Minibinder replacements against a DUF4442 domain-containing protein

Target, a DUF4442 domain-containing protein from Flavobacteriales: MNPRVKDFEAIVRNPWKLRMFLISSLPMAWLAGLRVVELTDTECRVQFGYKYWVKNPFKSVYFAVLAMAAELSTGVMAMREIYKRKPGVSMLVVGLEAEFLKKASGKITFTCPCGESFREKVQLAVDSGMPQTVCCHSIGTDKSGEEVAKFKLMWSFKARSASSS

Starting binder, 88 residues: DRVLDLSVDEPEKVLKALQEAVDQGGIVRIQNEQDPDYLFDLLFGDDSPGPVSLVFLLFLMLMFPDFPEELKEAIGIKIVVEIKDDDN

Here is the predicted structure of the unmutated complex.
Amino acid sequence: MNPRVKDFEAIVRNPWKLRMFLISSLPMAWLAGLRVVELTDTECRVQFGYKYWVKNPFKSVYFAVLAMAAELSTGVMAMREIYKRKPGVSMLVVGLEAEFLKKASGKITFTCPCGESFREKVQLAVDSGMPQTVCCHSIGTDKSGEEVAKFKLMWSFKARSASSS
Amino acid sequence: DRVLDLSVDEPEKVLKALQEAVDQGGIVRIQNEQDPDYLFDLLFGDDSPGPVSLVFLLFLMLMFPDFPEELKEAIGIKIVVEIKDDDN
């Protein structure tokens, strides 16, 4: 369990702190107007509704907006576990699979329910010193609750070597 | 099935294939072909903890034609796009 979890949750729940974090760490997510609308011990929901992404000239990058929203929903759960942890832990998406089921329009919400998996695997990465992988899901739903896209993400974690610091 | 490689395929072709999957329905698989240890060393070194977005890297490679070719090849992002053949 990361002892700094509460400090991270305070950042995510403050819109200003979240925006500053995104600008410094995930600037494309900030530009896309992604918002974290729910964060619990097990679940994160990320939402966007920036209507310009579905229109020319931005239509060609709409895949990226959907993917970044899904990625952030899983990434927030991962960042909860690594925030200011000692030894430090790096995180990296090494794979992504997306299934697009229905044309997405309007406000889309991506939900990641995988918090326990991140907690377990990050702890193992710290304990073992070897990279650990989490396979997690993020489901995008429209305003009516219908699934528009299903994402599967592979996150890898590697603890920083304490002896080399 | 279309297999796309950022080191050889034109960015416009890659963007078009991704957008077709979104518009028509389909499956997109994006992955690094490199060992995670190698990628951590390449991107962070030993002392740079933090998140790296695969989607952000992909977008940089597609939108900036001056993105270093050596780095594109070293990262090794492969994309597979399967468009639904029915009329969804």

The target offers an exposed strand, running roughly from Ser90 to Phe100, beside a helical surface that includes Phe63, Met68 and Glu71. The starting binder pairs its second strand with the target's strand and lays its first helix against target Phe63. Its second helix covers target Leu92 and reaches Lys158, while a loop leads into its third helix, near target Glu71 and Met28. All structures here are predicted, and effects on binding are computed from their interfaces rather than measured. Replacements always refer to the binder, and each mutant is built on, and compared with, the best design so far.

1. p.Ile27Tyr leaves predicted binding about the same and is not kept. Ile27, on the binder's second strand, lies against target Glu97 and Glu99. Tyrosine hydrogen-bonds to Glu97 but loses Glu99, and binder Arg29 loses its salt bridge to Glu97. One polar interaction appears simply to displace another.

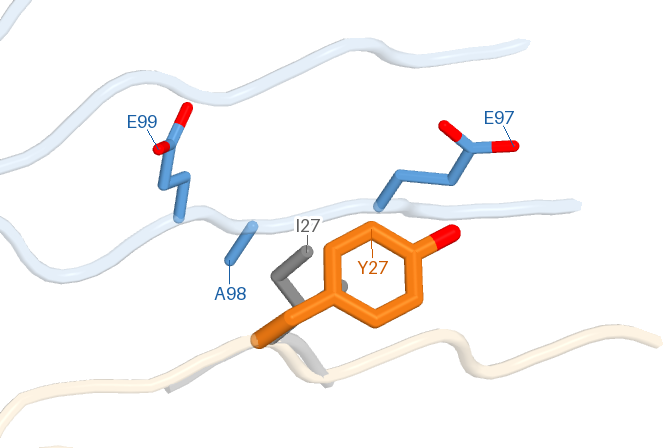
p.Ile27Tyr beside target Glu97, Ala98 and Glu99, with the old side chain gray, the new one orange and target residues blue. Each close-up shows one of several predicted models, with close polar atoms joined by dashes; a bond that most other predictions lack is treated as absent in the text.

2. p.Gly50Glu + p.Leu58Ala gives no predicted change and is set aside. Gly50, in the binder's loop, has a backbone hydrogen bond to target Met91, a residue that glutamate only brushes. In the third helix, Leu58 hardly reaches target Phe63 and alanine has no lasting contact. Neither original residue seems essential here.

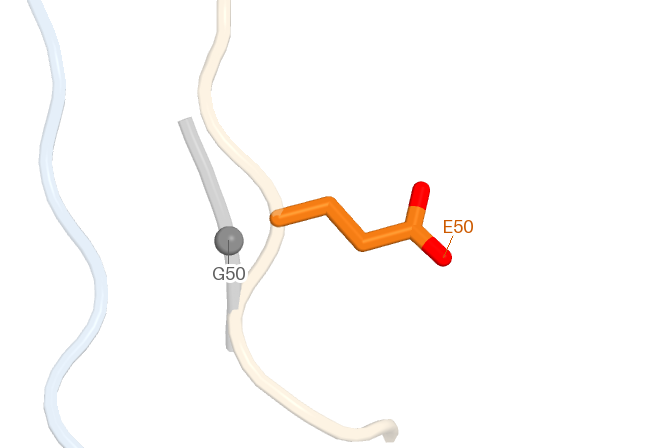
p.Gly50Glu, with no target residue near enough to be drawn.

3. With p.Ser53Asn + p.Leu54Ile, predicted binding holds level, so neither replacement is carried forward. Asparagine preserves the loop's side-chain hydrogen bond to target Glu71. At the start of the third helix, isoleucine still touches target Val93 but gives up leucine's contact with Gly95 and its backbone bond to Glu71. New hydrogen bonds from binder Gln19 to the target backbone may compensate.

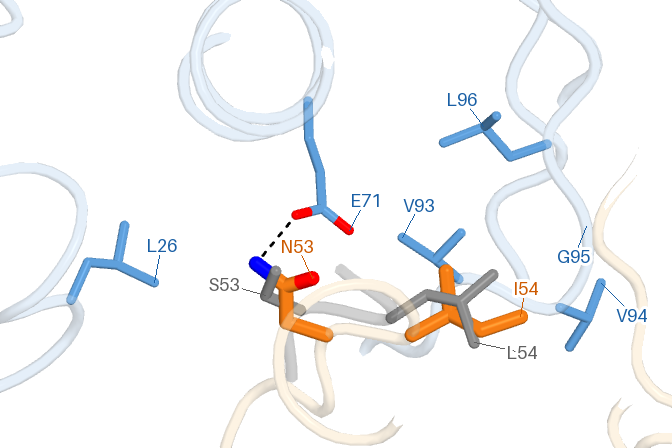
p.Ser53Asn + p.Leu54Ile among target Leu26, Glu71 and Val93 to Leu96.

4. p.Asp37Glu + p.Gly50Ser is neutral in the prediction and is dropped. The longer acid in the second helix keeps the salt bridge to target Lys158, though it leaves Pro131, so either acid seems able to reach the lysine. Serine at 50, like glutamate before it, loses the backbone bond to target Met91 without an evident net cost.

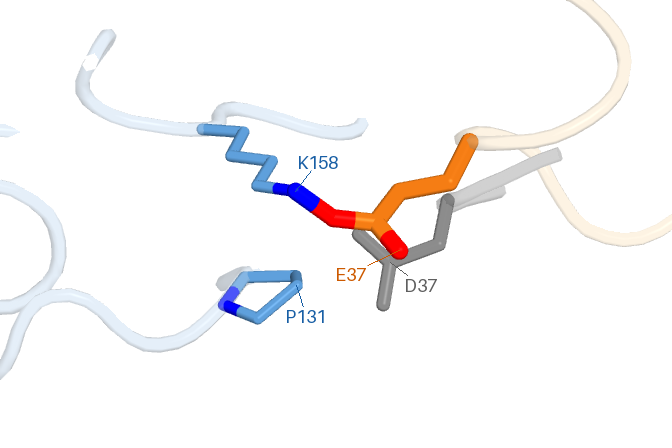
p.Asp37Glu next to target Pro131 and Lys158.

5. p.Phe56Asp produces neither a predicted gain nor a loss, and phenylalanine stays. Its ring, on the third helix, rests against target Pro27 and Met28, whereas aspartate touches only Met28. That a small charged residue does as well suggests the ring contributes little.

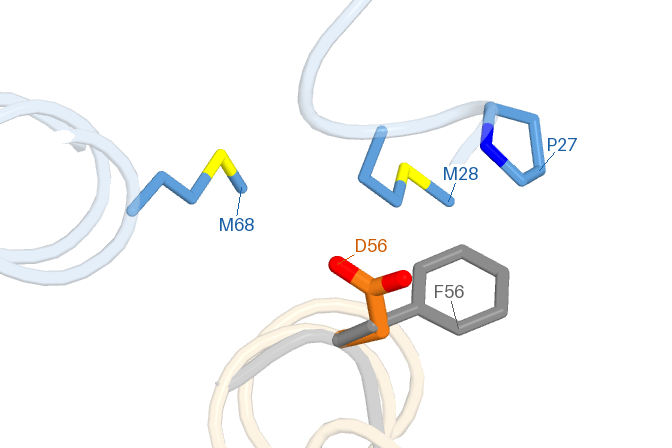
p.Phe56Asp facing target Pro27, Met28 and Met68.

6. Predicted binding is unmoved by p.Ser53His, which is not retained. Histidine gives up serine's hydrogen bond to target Glu71 and instead leans against Leu26, Glu71 and Trp155. This loop position evidently has room for a ring, whose extra contact may just offset the missing bond.

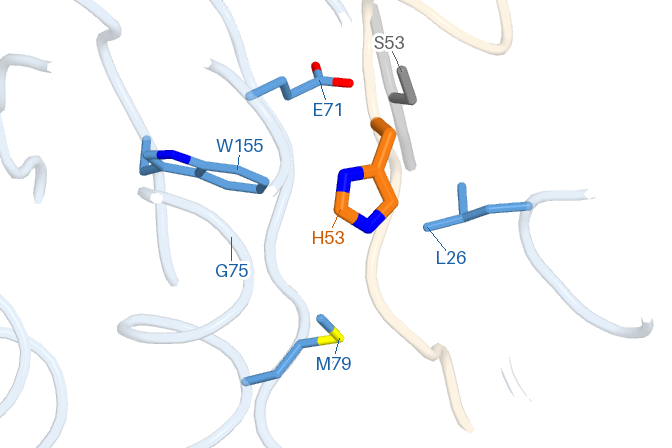
p.Ser53His surrounded by target Leu26, Glu71, Gly75, Met79 and Trp155.

7. p.Asp23Glu makes no predicted difference, and the starting design stands. Aspartate, on the first helix, only grazes target Lys59 and Lys103, and glutamate holds no consistent contact. The charge suits these lysines, but no salt bridge forms in this model.

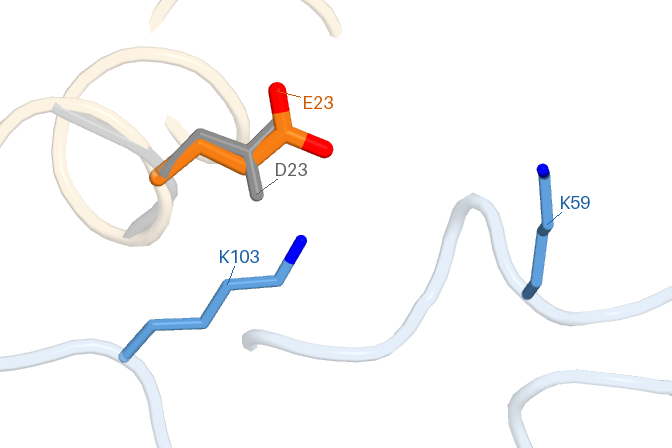
p.Asp23Glu near target Lys59 and Lys103.

8. p.Phe40Trp + p.Leu43Met + p.Phe59Leu comes out even in the prediction and is discarded. Phe40, on the second helix, spans target Ser90 to Leu92 and Ser156 to Lys158; tryptophan retains only the first stretch. Methionine at 43 loses leucine's faint contact with target Leu92. In the third helix, leucine at 59 trades target Met28 and Val61 for Ala64 and Met68. All three positions remain hydrophobic, which may explain the tolerance.

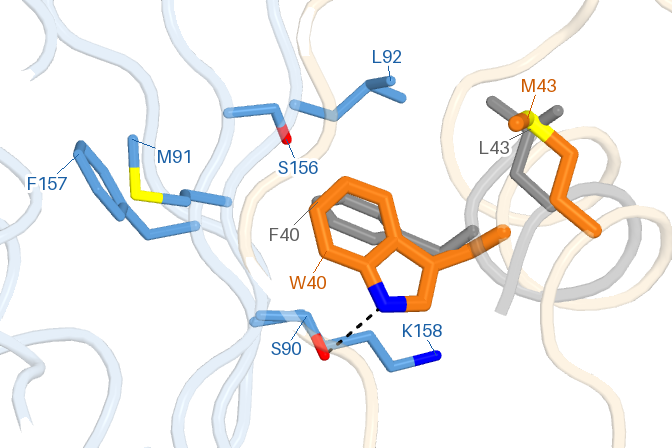
p.Phe40Trp + p.Leu43Met against target Ser90 to Leu92 and Ser156 to Lys158.

9. p.Asn32Pro brings a predicted gain and becomes the best design so far. Asn32, at the end of the second strand, has a backbone hydrogen bond to target Val94. Proline, which has no amide hydrogen, makes nonpolar contact with that valine instead. Its ring may suit the hydrophobic neighbor and stiffen the end of the strand enough to outweigh the lost bond.

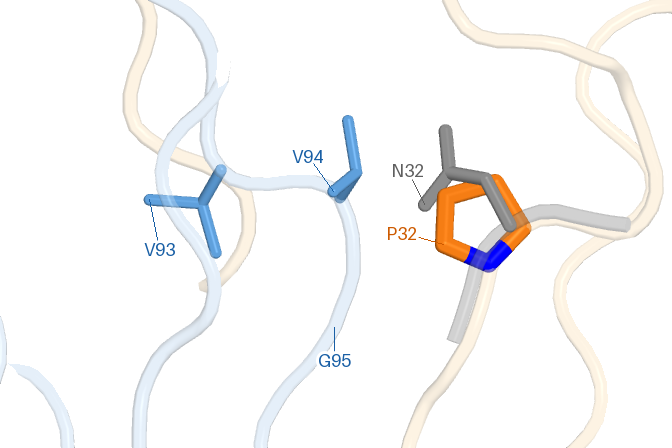
p.Asn32Pro alongside target Val93, Val94 and Gly95.

10. p.Ser48Gly leaves the prediction where it was and is not adopted. In the Pro32 background, serine and glycine alike only skim target Ser90 and Arg160. This loop side chain seems to have little to lose.

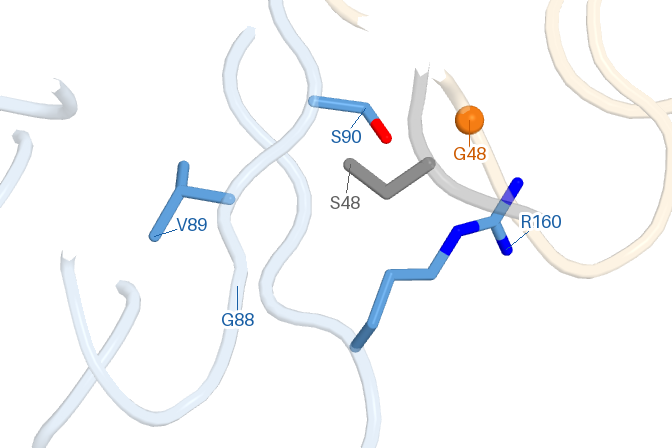
p.Ser48Gly near target Gly88, Val89, Ser90 and Arg160.

11. A predicted gain follows p.Asp23Glu + p.Gly26Tyr, and both are carried forward. Asp23 by now forms a salt bridge with target Lys59, which glutamate maintains. Tyrosine, on the second strand, loses glycine's backbone bond to target Phe100 and makes only glancing contact. Elsewhere, binder Leu15, Phe44 and Phe59 pick up target Ser60, Leu92 and Phe63, respectively, while other contacts lapse. The replaced residues' own contacts do not explain the gain.

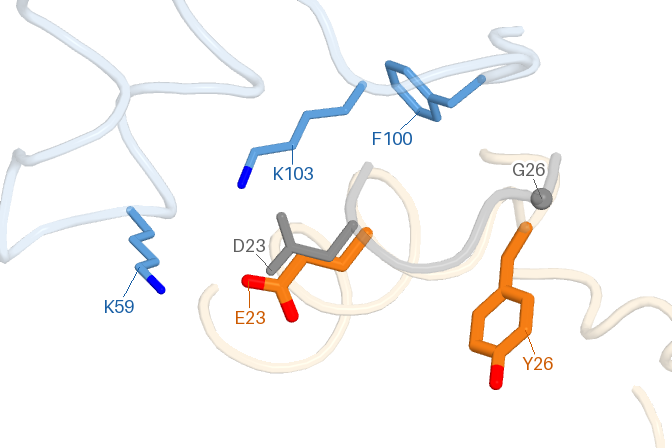
p.Asp23Glu + p.Gly26Tyr with target Lys59, Phe100 and Lys103.

12. p.Leu18Tyr causes a predicted loss, so leucine stays. Both side chains reach from the first helix to target Phe63, but in the mutant binder Phe59 no longer touches that ring. The bulkier, more polar tyrosine may disturb the hydrophobic cluster that several binder residues form around it.

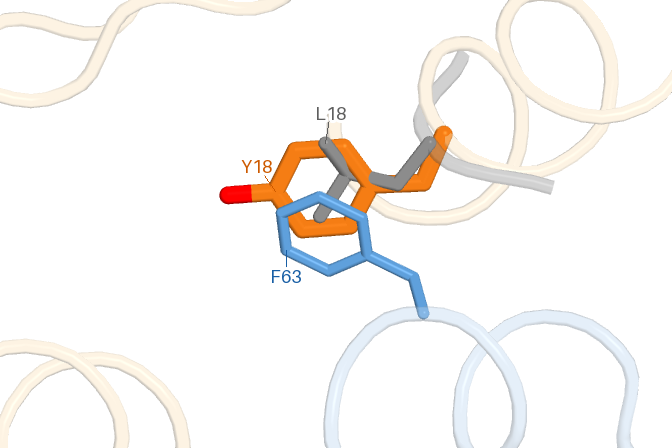
p.Leu18Tyr against target Phe63.

13. For p.Ala21Gly + p.Val28Leu + p.Pro51Ala the predicted result is a tie, and none is kept. Glycine removes the first helix's marginal contact from position 21 to target Phe100. Leucine at 28 adds contact with that ring while keeping target Phe63 and the strand's backbone bond to Ala98. In the loop, alanine touches target Met91 where proline touched Phe21. Small effects may be cancelling.

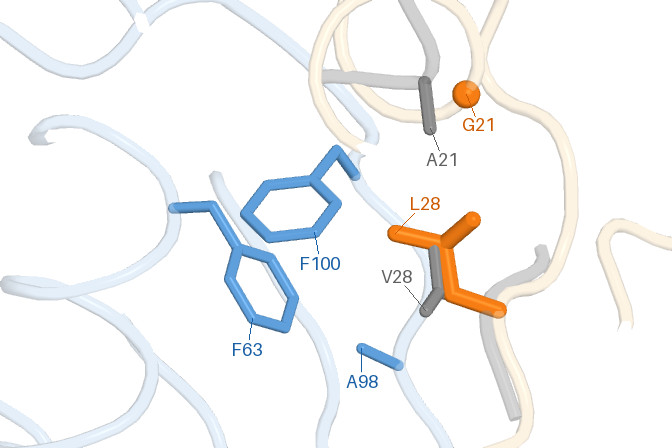
p.Ala21Gly + p.Val28Leu beside target Phe63, Ala98 and Phe100.

14. p.Tyr26Gly + p.Gln34Arg + p.Phe56Glu yields a predicted gain and takes over as the best design so far. Glycine restores the backbone bond to target Phe100, and neighboring binder contacts return. Loop position 34 has no stable target contact as either residue. Where Phe56 lay on target Pro27 and Met28, glutamate touches Leu26, Met28 and Met68 and hydrogen-bonds to the backbone of Met28 and Ala29. Its carboxylate plausibly satisfies exposed amides at the start of a target helix, although its share of the gain is not isolated.

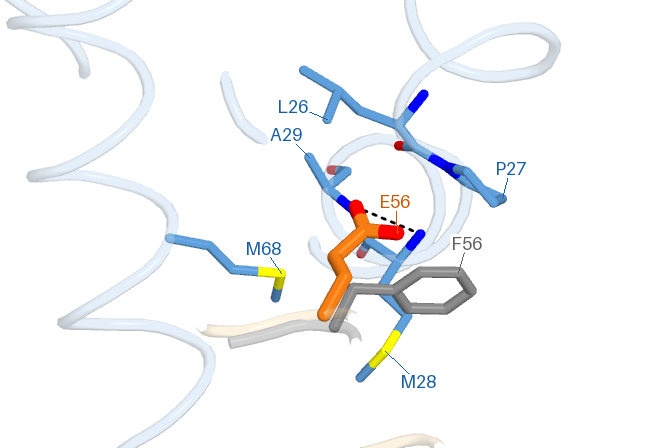
p.Phe56Glu facing target Leu26 to Ala29 and Met68.

15. p.Ile30Met + p.Glu56Phe results in a predicted loss and is rejected. Methionine, on the second strand, keeps isoleucine's contact with target Phe63 and its backbone bond to Leu96. Phenylalanine returns to target Pro27 and Met28 but cannot make glutamate's hydrogen bonds, and binder Glu23 loses its salt bridge to target Lys59. The missing polar interactions are a likely cause, though methionine may contribute.

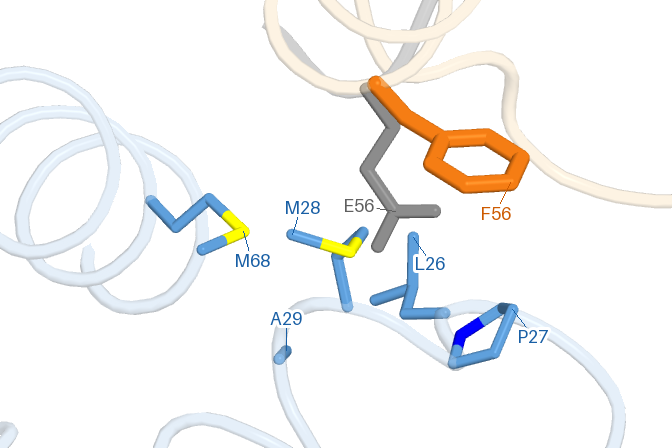
p.Glu56Phe opposite target Leu26 to Ala29 and Met68.

16. The predicted loss from p.Leu15Arg + p.Ala21Lys + p.Phe40Arg is large, and all three are discarded. Positions 15 and 21, on the first helix, have only fringe contacts before and after. Arginine at 40 hydrogen-bonds to target Ser90 and Ser156 but abandons phenylalanine's contacts with Met91, Leu92 and Phe157, and brings positive charge next to Lys158. Since tryptophan was tolerated, lost hydrophobic cover is a reasonable suspect, but the other new charges could also matter.

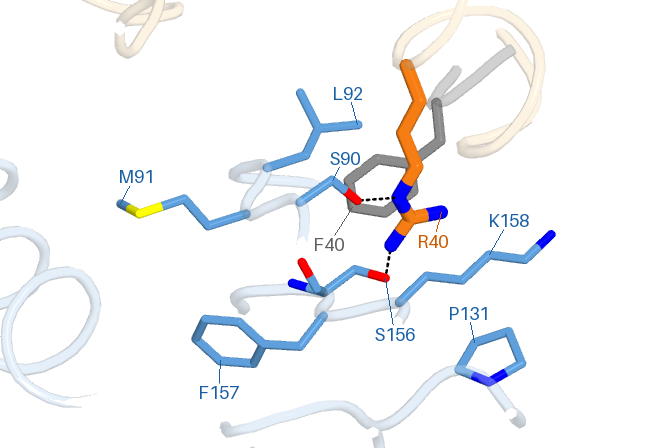
p.Phe40Arg amid target Ser90 to Leu92, Pro131 and Ser156 to Lys158.

17. p.Phe44Leu gives a predicted gain and is kept. Phe44, on the second helix, touches target Ser90 and Leu92, while leucine touches only Leu92. The following loop gains backbone hydrogen bonds, from binder Ser48 to target Ser90 and from binder Pro49 to target Met91, and binder Pro51 reaches target Leu26. The smaller side chain probably lets the loop settle against the target's strand.

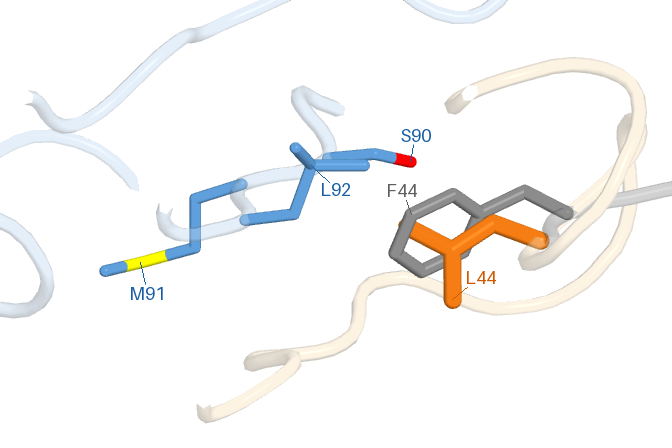
p.Phe44Leu next to target Ser90, Met91 and Leu92.

18. p.Val22Ile + p.Pro49Asp + p.Glu56Asp leads to a predicted loss and is not carried forward. Isoleucine, on the first helix, keeps target Tyr62, Phe63 and Phe100 but loses Leu66. Aspartate at 49 retains the loop's backbone bond and adds a salt bridge to target Arg160. Aspartate at 56 loses the bonds to the target's Met28 and Ala29 backbone and sits near the like-charged Glu71. It seems too short to do glutamate's job, consistent with its earlier tie with phenylalanine, though the three effects cannot be separated.

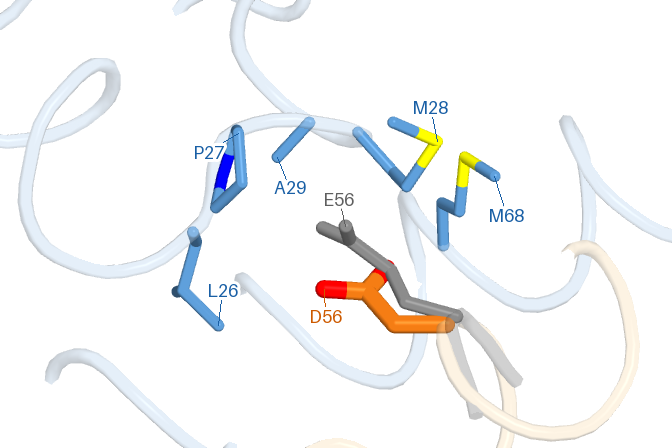
p.Glu56Asp near target Leu26 to Ala29 and Met68.

The best design overall is mutant 17, which carries p.Asp23Glu + p.Asn32Pro + p.Gln34Arg + p.Phe44Leu + p.Phe56Glu. It shows a large predicted gain over the start, and its interface is modelled with confidence.

Final binder: DRVLDLSVDEPEKVLKALQEAVEQGGIVRIQPERDPDYLFDLLLGDDSPGPVSLVELLFLMLMFPDFPEELKEAIGIKIVVEIKDDDN

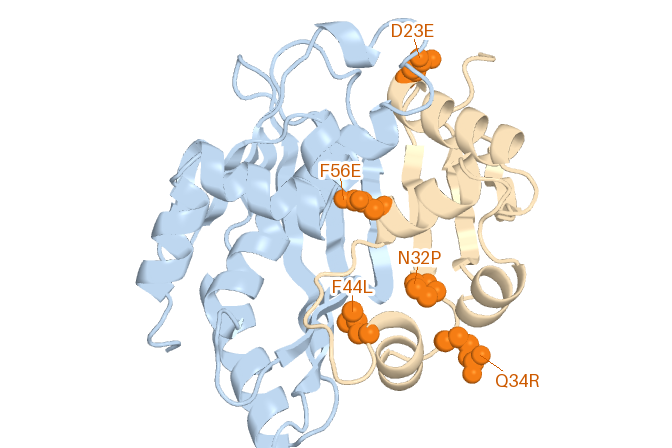
The whole final complex, with the target pale blue, the binder pale orange and side chains that differ from the start as orange spheres.

For this target, the predictions favor a binder that follows the exposed strand with backbone hydrogen bonds: from positions 26, 28 and 30 to target Phe100, Ala98 and Leu96, and from the loop at 48 to 52 to target Ser90, Met91 and Val93. Proline at 32 against target Val94 and leucine at 44 against target Leu92 have the clearest support, each giving a predicted gain alone.

They also favor hydrophobic cover in two places. Binder Leu18, Val22, Val28, Ile30 and Phe59 surround target Phe63, and an aromatic residue at 40 lies over target Leu92. Around these, binder Glu23 pairs with target Lys59, Arg29 with target Glu97, and Asp37 and Asp41 with target Lys158, while Ser53 and the start of the third helix hydrogen-bond to target Glu71. Position 56 appears to want glutamate, long enough to reach the backbone of target Met28 and Ala29.

The predictions disfavor tyrosine at 18 and prefer leucine to the bulkier phenylalanine at 44. On evidence from combined replacements only, they also argue against phenylalanine or aspartate in place of Glu56, and against introducing positive charges at 15, 21 and 40 together.